Engineer: The target is an MPN domain-containing protein from Paenibacillus, possibly just one domain of it: MKHARNEAMDRMNEAGDYRLHAQQAYATITADAYQRMIDSCVRALPNEACGILASDAILPIGDSEQSASPILTVTSVYPIPNRSRQPRSRFDFDPAAWIQTCYRMQKNRQSLVGYFHSHPSSLPLPSPSDLNGLHASSTTYWIISLLDPDMPRIQPYRVDGGTFIPLMLTQISI

The starting design is a 63-residue minibinder: MRFVVLEDDDYVAVVIFEEDEDGEEITYVGIYDKDDPSEPLSLYELPISFEEAKEYVKELRKR

What does the site look like?

Analyst: It centres on the target's helical stretch from P95 to K107, where P95, W98, I99, C102 and Y103 offer a largely hydrophobic surface next to polar Q106 and K107. Target D92, F93, L112, Y115, H135 and A136 lie nearby. The starting binder has no reliable placement on the target. All structures and effects here are computed predictions, and real binding may differ.

Engineer: Can I order L43F without worrying about losing binding?

Analyst: No, predicted binding drops. The swap puts an aromatic ring on the binder's fourth strand, but neither version docks convincingly, so contacts can't explain the drop.

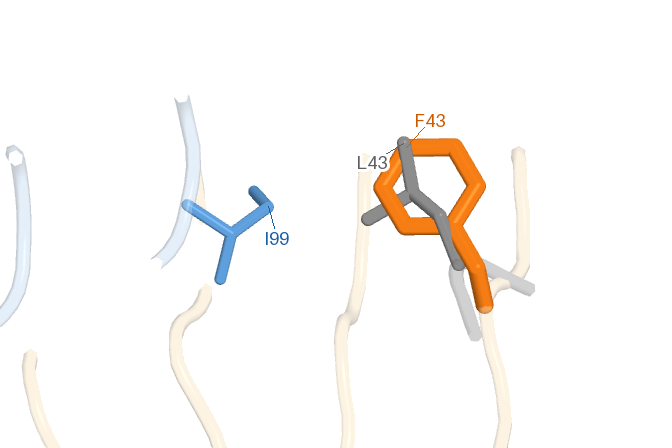
L43F near target I99, with the old side chain gray, the new one orange and the target's residues blue. The close-ups each come from a single predicted structure, whose polar contacts are dashed; the discussion ignores those that don't recur across predictions.

Engineer: Is binding gained or reduced with Y44E?

Analyst: Reduced, in the prediction. A fourth-strand aromatic becomes an acid, which may remove useful hydrophobic surface, though there is no dependable pose to check.

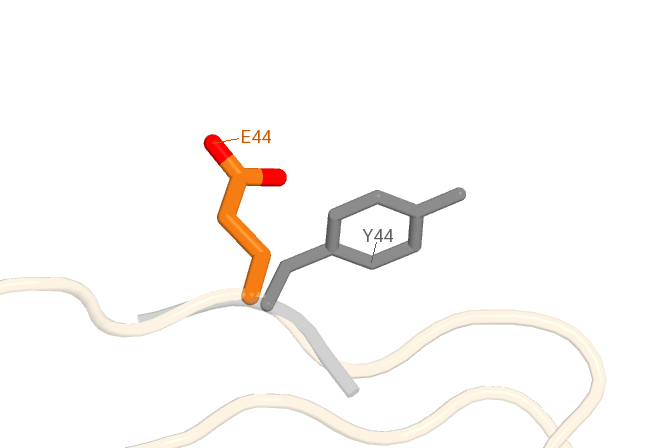
Y44E, with no target residue close enough to draw.

Engineer: Does the L41E variant lose affinity for the target?

Analyst: No, predicted affinity is about the same. This also puts an acid on the fourth strand, and placement remains uncertain. The starting sequence stays as the working design.

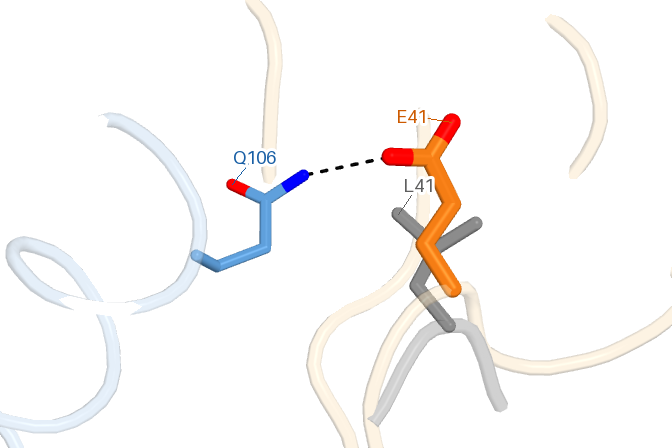
L41E beside target Q106.

Engineer: Does E7S/I16L give better affinity than the working design has?

Analyst: No, poorer affinity is expected. The first strand loses a charge and the second exchanges one aliphatic shape for another. Without a credible pose, I can't say why that hurts.

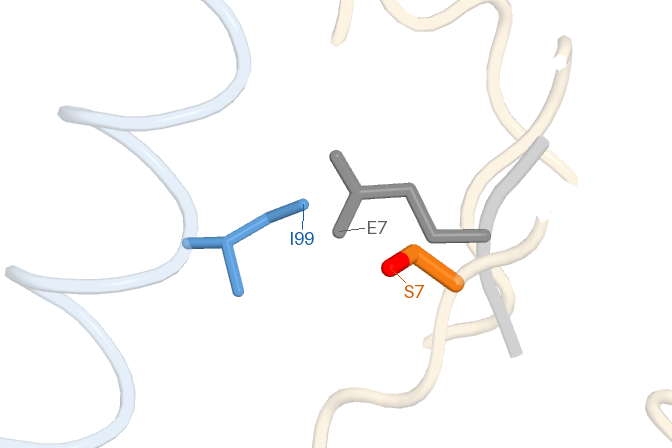
E7S near target I99.

Engineer: Would A13I/L43F disrupt binding?

Analyst: No, it greatly enhances predicted binding and becomes the working design. The binder now docks confidently, with its second-strand I13 against target Y103, while its F43 makes no consistent contact. Since L43F alone fares worse, I infer that isoleucine supplies packing that alanine is too short for, though the swaps may depend on each other.

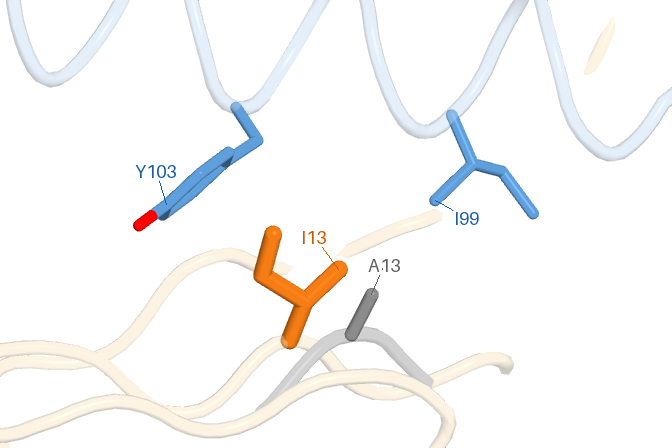
A13I with target I99 and Y103.

Engineer: Can I add Y11F without risking binding?

Analyst: Yes, binding is expected to improve, and the swap is kept. On the binder's second strand, Y11 lies against target Q106 and K107, whereas F11 here touches only Q106. The ring stays and the hydroxyl goes, but the contacts don't explain the gain.

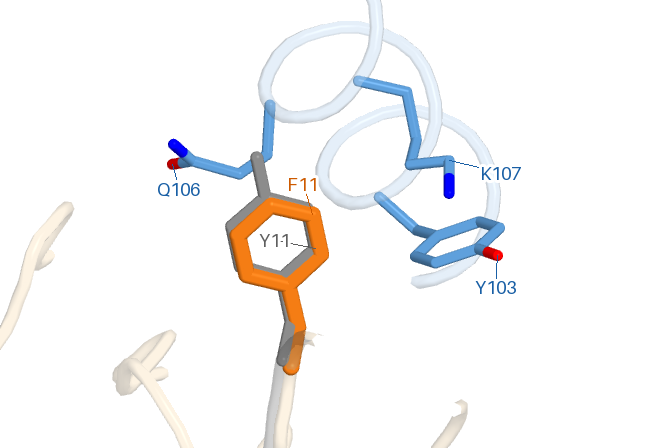
Y11F with target Y103, Q106 and K107.

Engineer: Is binding gained or reduced with L46F/R61L?

Analyst: Gained, by a large predicted margin, so both swaps carry forward. In a binder loop, L46 reaches only target W98, while F46 spans P95, W98 and I99. Binder I13 also picks up target I99. Position 61, in the binder's helix, has no lasting contact either way. A broad ring plausibly covers this hydrophobic patch better, but the pair doesn't separate the two contributions.

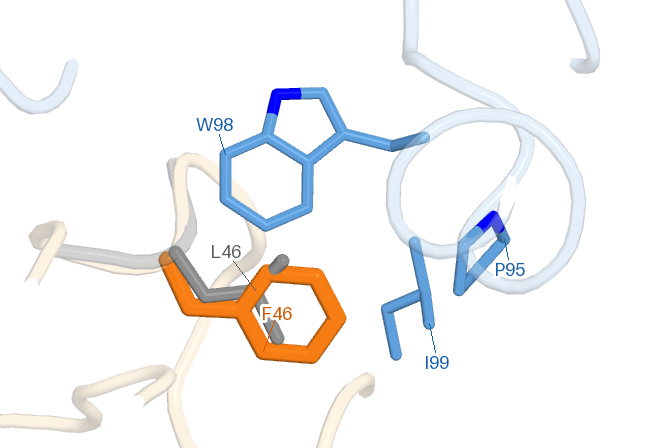
L46F with target P95, W98 and I99.

Engineer: Does the D8E variant lose affinity?

Analyst: Yes, much of the predicted affinity is lost. D8, in a binder loop, packs against and hydrogen-bonds to target Y103 and forms a salt bridge with K107. E8 keeps all of that, but the binder sits differently. Perhaps the longer acid can only keep those partners by displacing the rest of the interface.

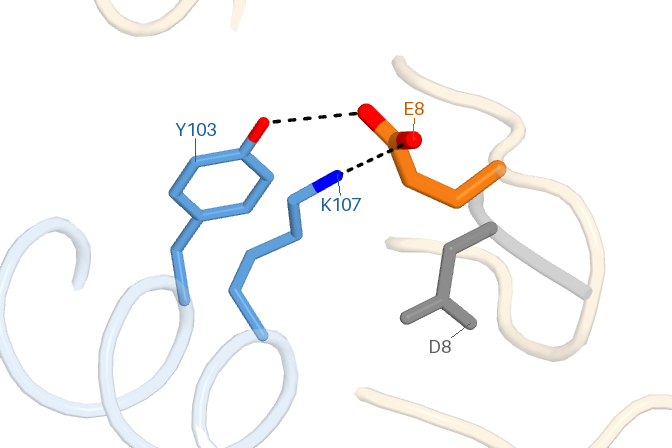
D8E with target Y103 and K107.

Engineer: Does F11Q/L41H improve on the working design's affinity?

Analyst: No, computed affinity is far poorer. In the working design, F11 now rests on target Q106 and K107, and L41 on Q106. With both made polar, the binder has no reliable placement. They probably cover the hydrocarbon parts of those target side chains, though neither swap can be blamed alone.

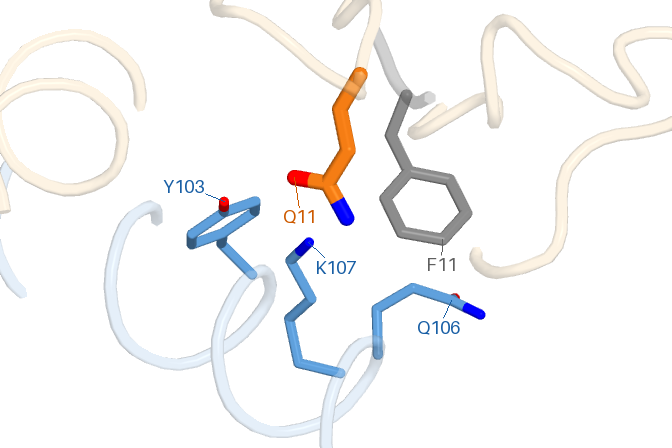
F11Q with target Y103, Q106 and K107.

Engineer: Would V15M/E45Q disrupt binding?

Analyst: No, modelled binding looks undisturbed. Binder position 15, on the second strand, only grazes target I99 either way, and position 45, on the fourth, meets target A136 with or without its charge. Binder L6 gains contact with target I99, and binder Y44 a hydrogen bond to the backbone of target L112, but with no net benefit the swaps aren't kept.

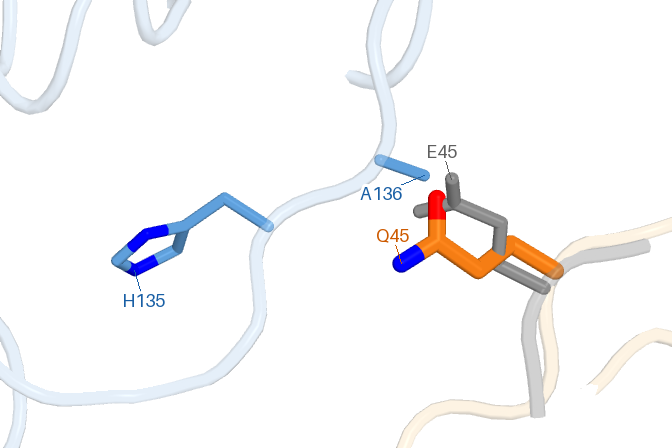
E45Q with target H135 and A136.

Engineer: Can I order I31H without worrying about binding?

Analyst: No, predicted binding falls sharply. I31, on the binder's third strand, sits against target C102 and Q106, and with histidine the docking becomes uncertain. A flat, polar ring probably fits badly in a space suited to a branched hydrocarbon.

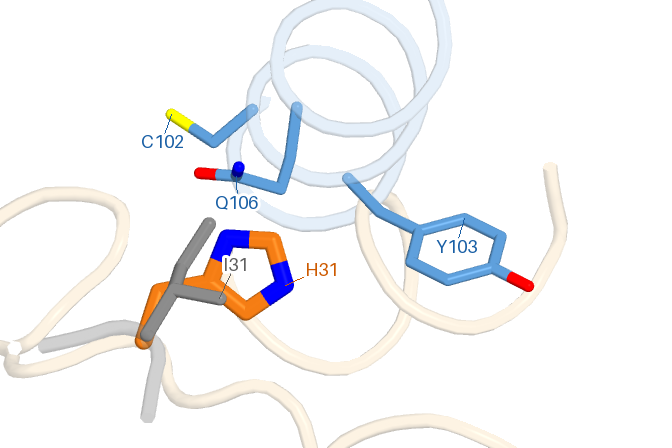
I31H with target C102, Y103 and Q106.

Engineer: Is binding gained or reduced with F46V?

Analyst: Greatly reduced, by the prediction. Valine keeps target W98 but loses P95 and I99. Binder I13 also loses target I99, and a new contact between binder I48 and target W98 doesn't compensate. This single swap shows that position 46 matters, probably because valine is too small to span the patch.

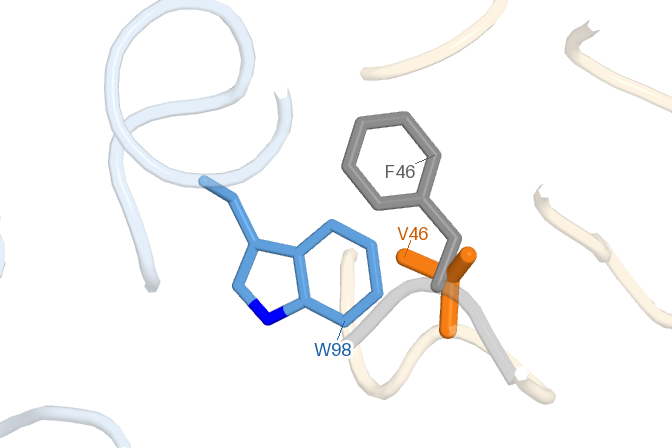
F46V beside target W98.

Engineer: Does the F11M variant lose affinity?

Analyst: Yes, a large loss is predicted. Without the ring that lies on target Q106 and K107, the binder finds no convincing pose. Methionine is hydrophobic too, so the position seems to need a flat, rigid aromatic.

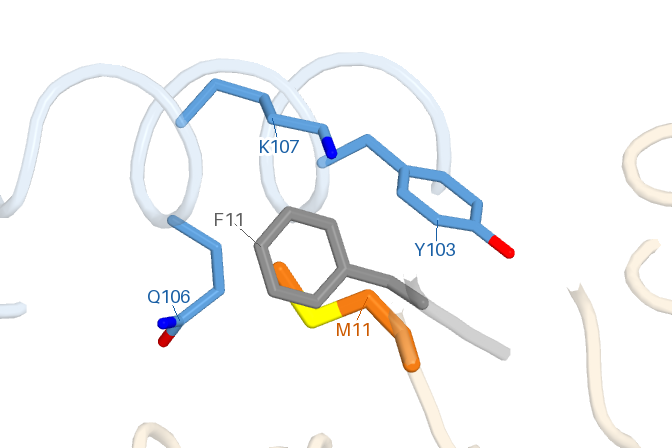
F11M with target Y103, Q106 and K107.

Engineer: Does E7S/F46L give better affinity than the working design has?

Analyst: No, far poorer affinity is expected. Binder position 7 has no stable contact either way. L46 still reaches target P95, W98 and I99, but the pose shifts. Binder V5 and I13 lose target I99, and binder L6 loses Y103, while binder D10, F11 and V29 gain target K107, Y103 and I99 respectively. Leucine may reach the patch only at a cost elsewhere, though E7S could contribute.

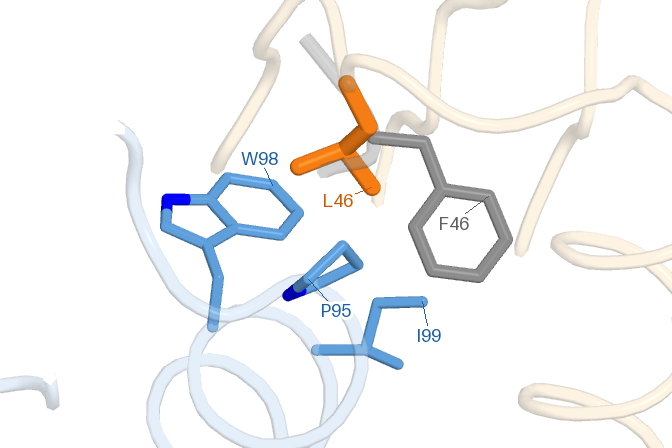
F46L with target P95, W98 and I99.

Engineer: Would F11Y/S38D disrupt binding?

Analyst: No, predicted binding holds about steady, and the working design stays. Y11 keeps target Q106 but not K107, and binder D8 loses its salt bridge to K107. Binder loop position 38 makes no regular contact before or after. Either ring seems workable at 11, although the contacts don't say why phenylalanine's earlier advantage is absent here.

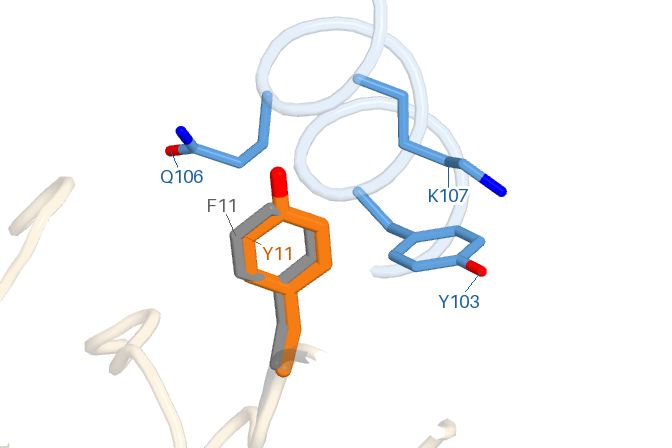
F11Y with target Y103, Q106 and K107.

Engineer: Can I order F11M/I31V and expect to keep binding?

Analyst: No, binding is predicted to drop steeply. Binder F11 and I31 together cover target C102, Q106 and K107, and the variant has no trustworthy pose. F11M does similar damage alone, so this says little about valine at 31.

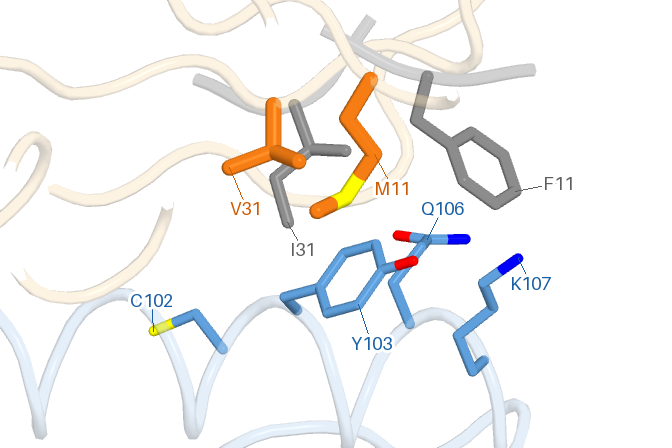
F11M/I31V with target C102, Y103, Q106 and K107.

Engineer: Is binding gained or reduced with I31V/F46I?

Analyst: Reduced, and heavily so in the model. V31 keeps target Q106 but loses C102, while I46 keeps target W98 but loses P95 and I99. Binder I13 comes off I99 as well. Both smaller side chains appear to leave hydrophobic surface uncovered, and their shares of the loss can't be separated.

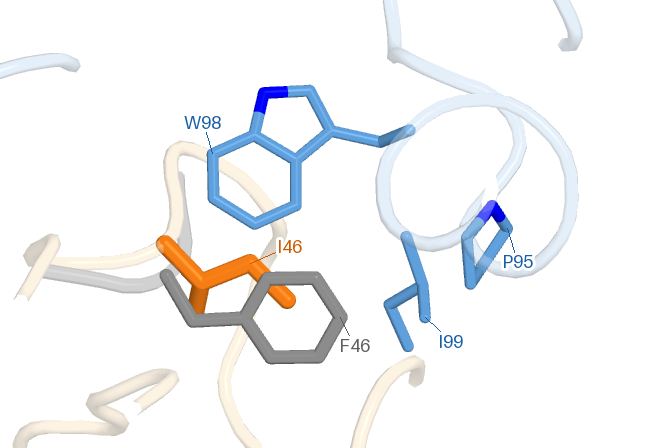
F46I with target P95, W98 and I99.

Engineer: Does the S42D/E45W variant lose affinity?

Analyst: Yes, computed affinity falls a long way. On the binder's fourth strand, S42 hydrogen-bonds to target Q106, which D42 only brushes, and W45 rests on target H135 where E45 meets A136. Binder L41 also loses Q106. Binder E52 no longer sits by the like-charged target D92, but any relief is insufficient. The lost hydrogen bond, the bulky tryptophan or both could be responsible.

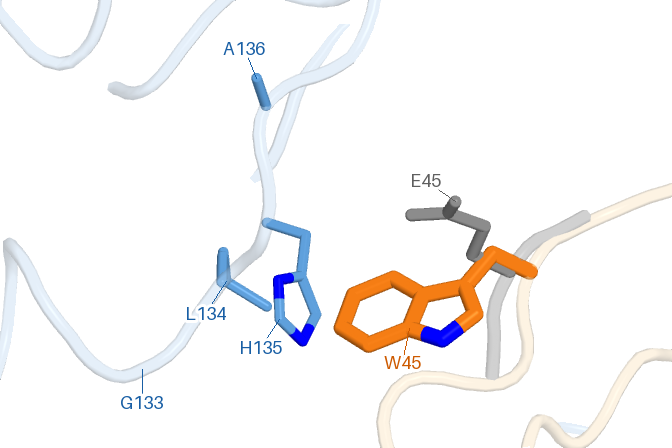
E45W with target G133, L134, H135 and A136.

Engineer: Which design comes out best overall?

Analyst: The one carrying Y11F/A13I/L43F/L46F/R61L, which has a confident interface and far better predicted binding than the start: MRFVVLEDDDFVIVVIFEEDEDGEEITYVGIYDKDDPSEPLSFYEFPISFEEAKEYVKELLKR

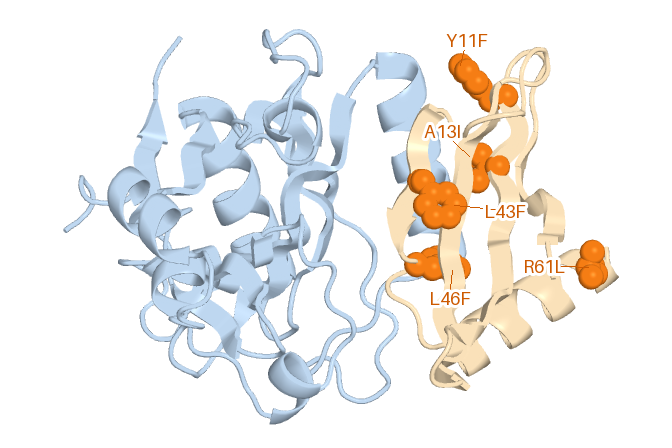
The final complex, with the target pale blue, the binder pale orange and the side chains that differ from the start as orange spheres.

Engineer: What does this target want from a binder?

Analyst: The predictions favor closely fitted hydrophobic cover along the target helix. That means phenylalanine at binder position 46 over target P95, W98 and I99, isoleucine at 13 against I99 and Y103, isoleucine at 31 against C102 and Q106, and an aromatic ring at 11 by Q106 and K107. Binder Y44, P47 and I48 extend the cover toward target L112, Y115 and F93. Binder F43 and L61 are carried along without consistent target contacts.

Among the polar contacts, the predictions favor a short aspartate at binder position 8 for target Y103 and K107, and possibly serine at 42 for Q106. They argue against shrinking 46, removing the ring at 11, putting histidine at 31, lengthening the acid at 8, or pairing aspartate at 42 with tryptophan at 45. Even a conservative swap that keeps its own contacts can move the whole binder and cost predicted affinity.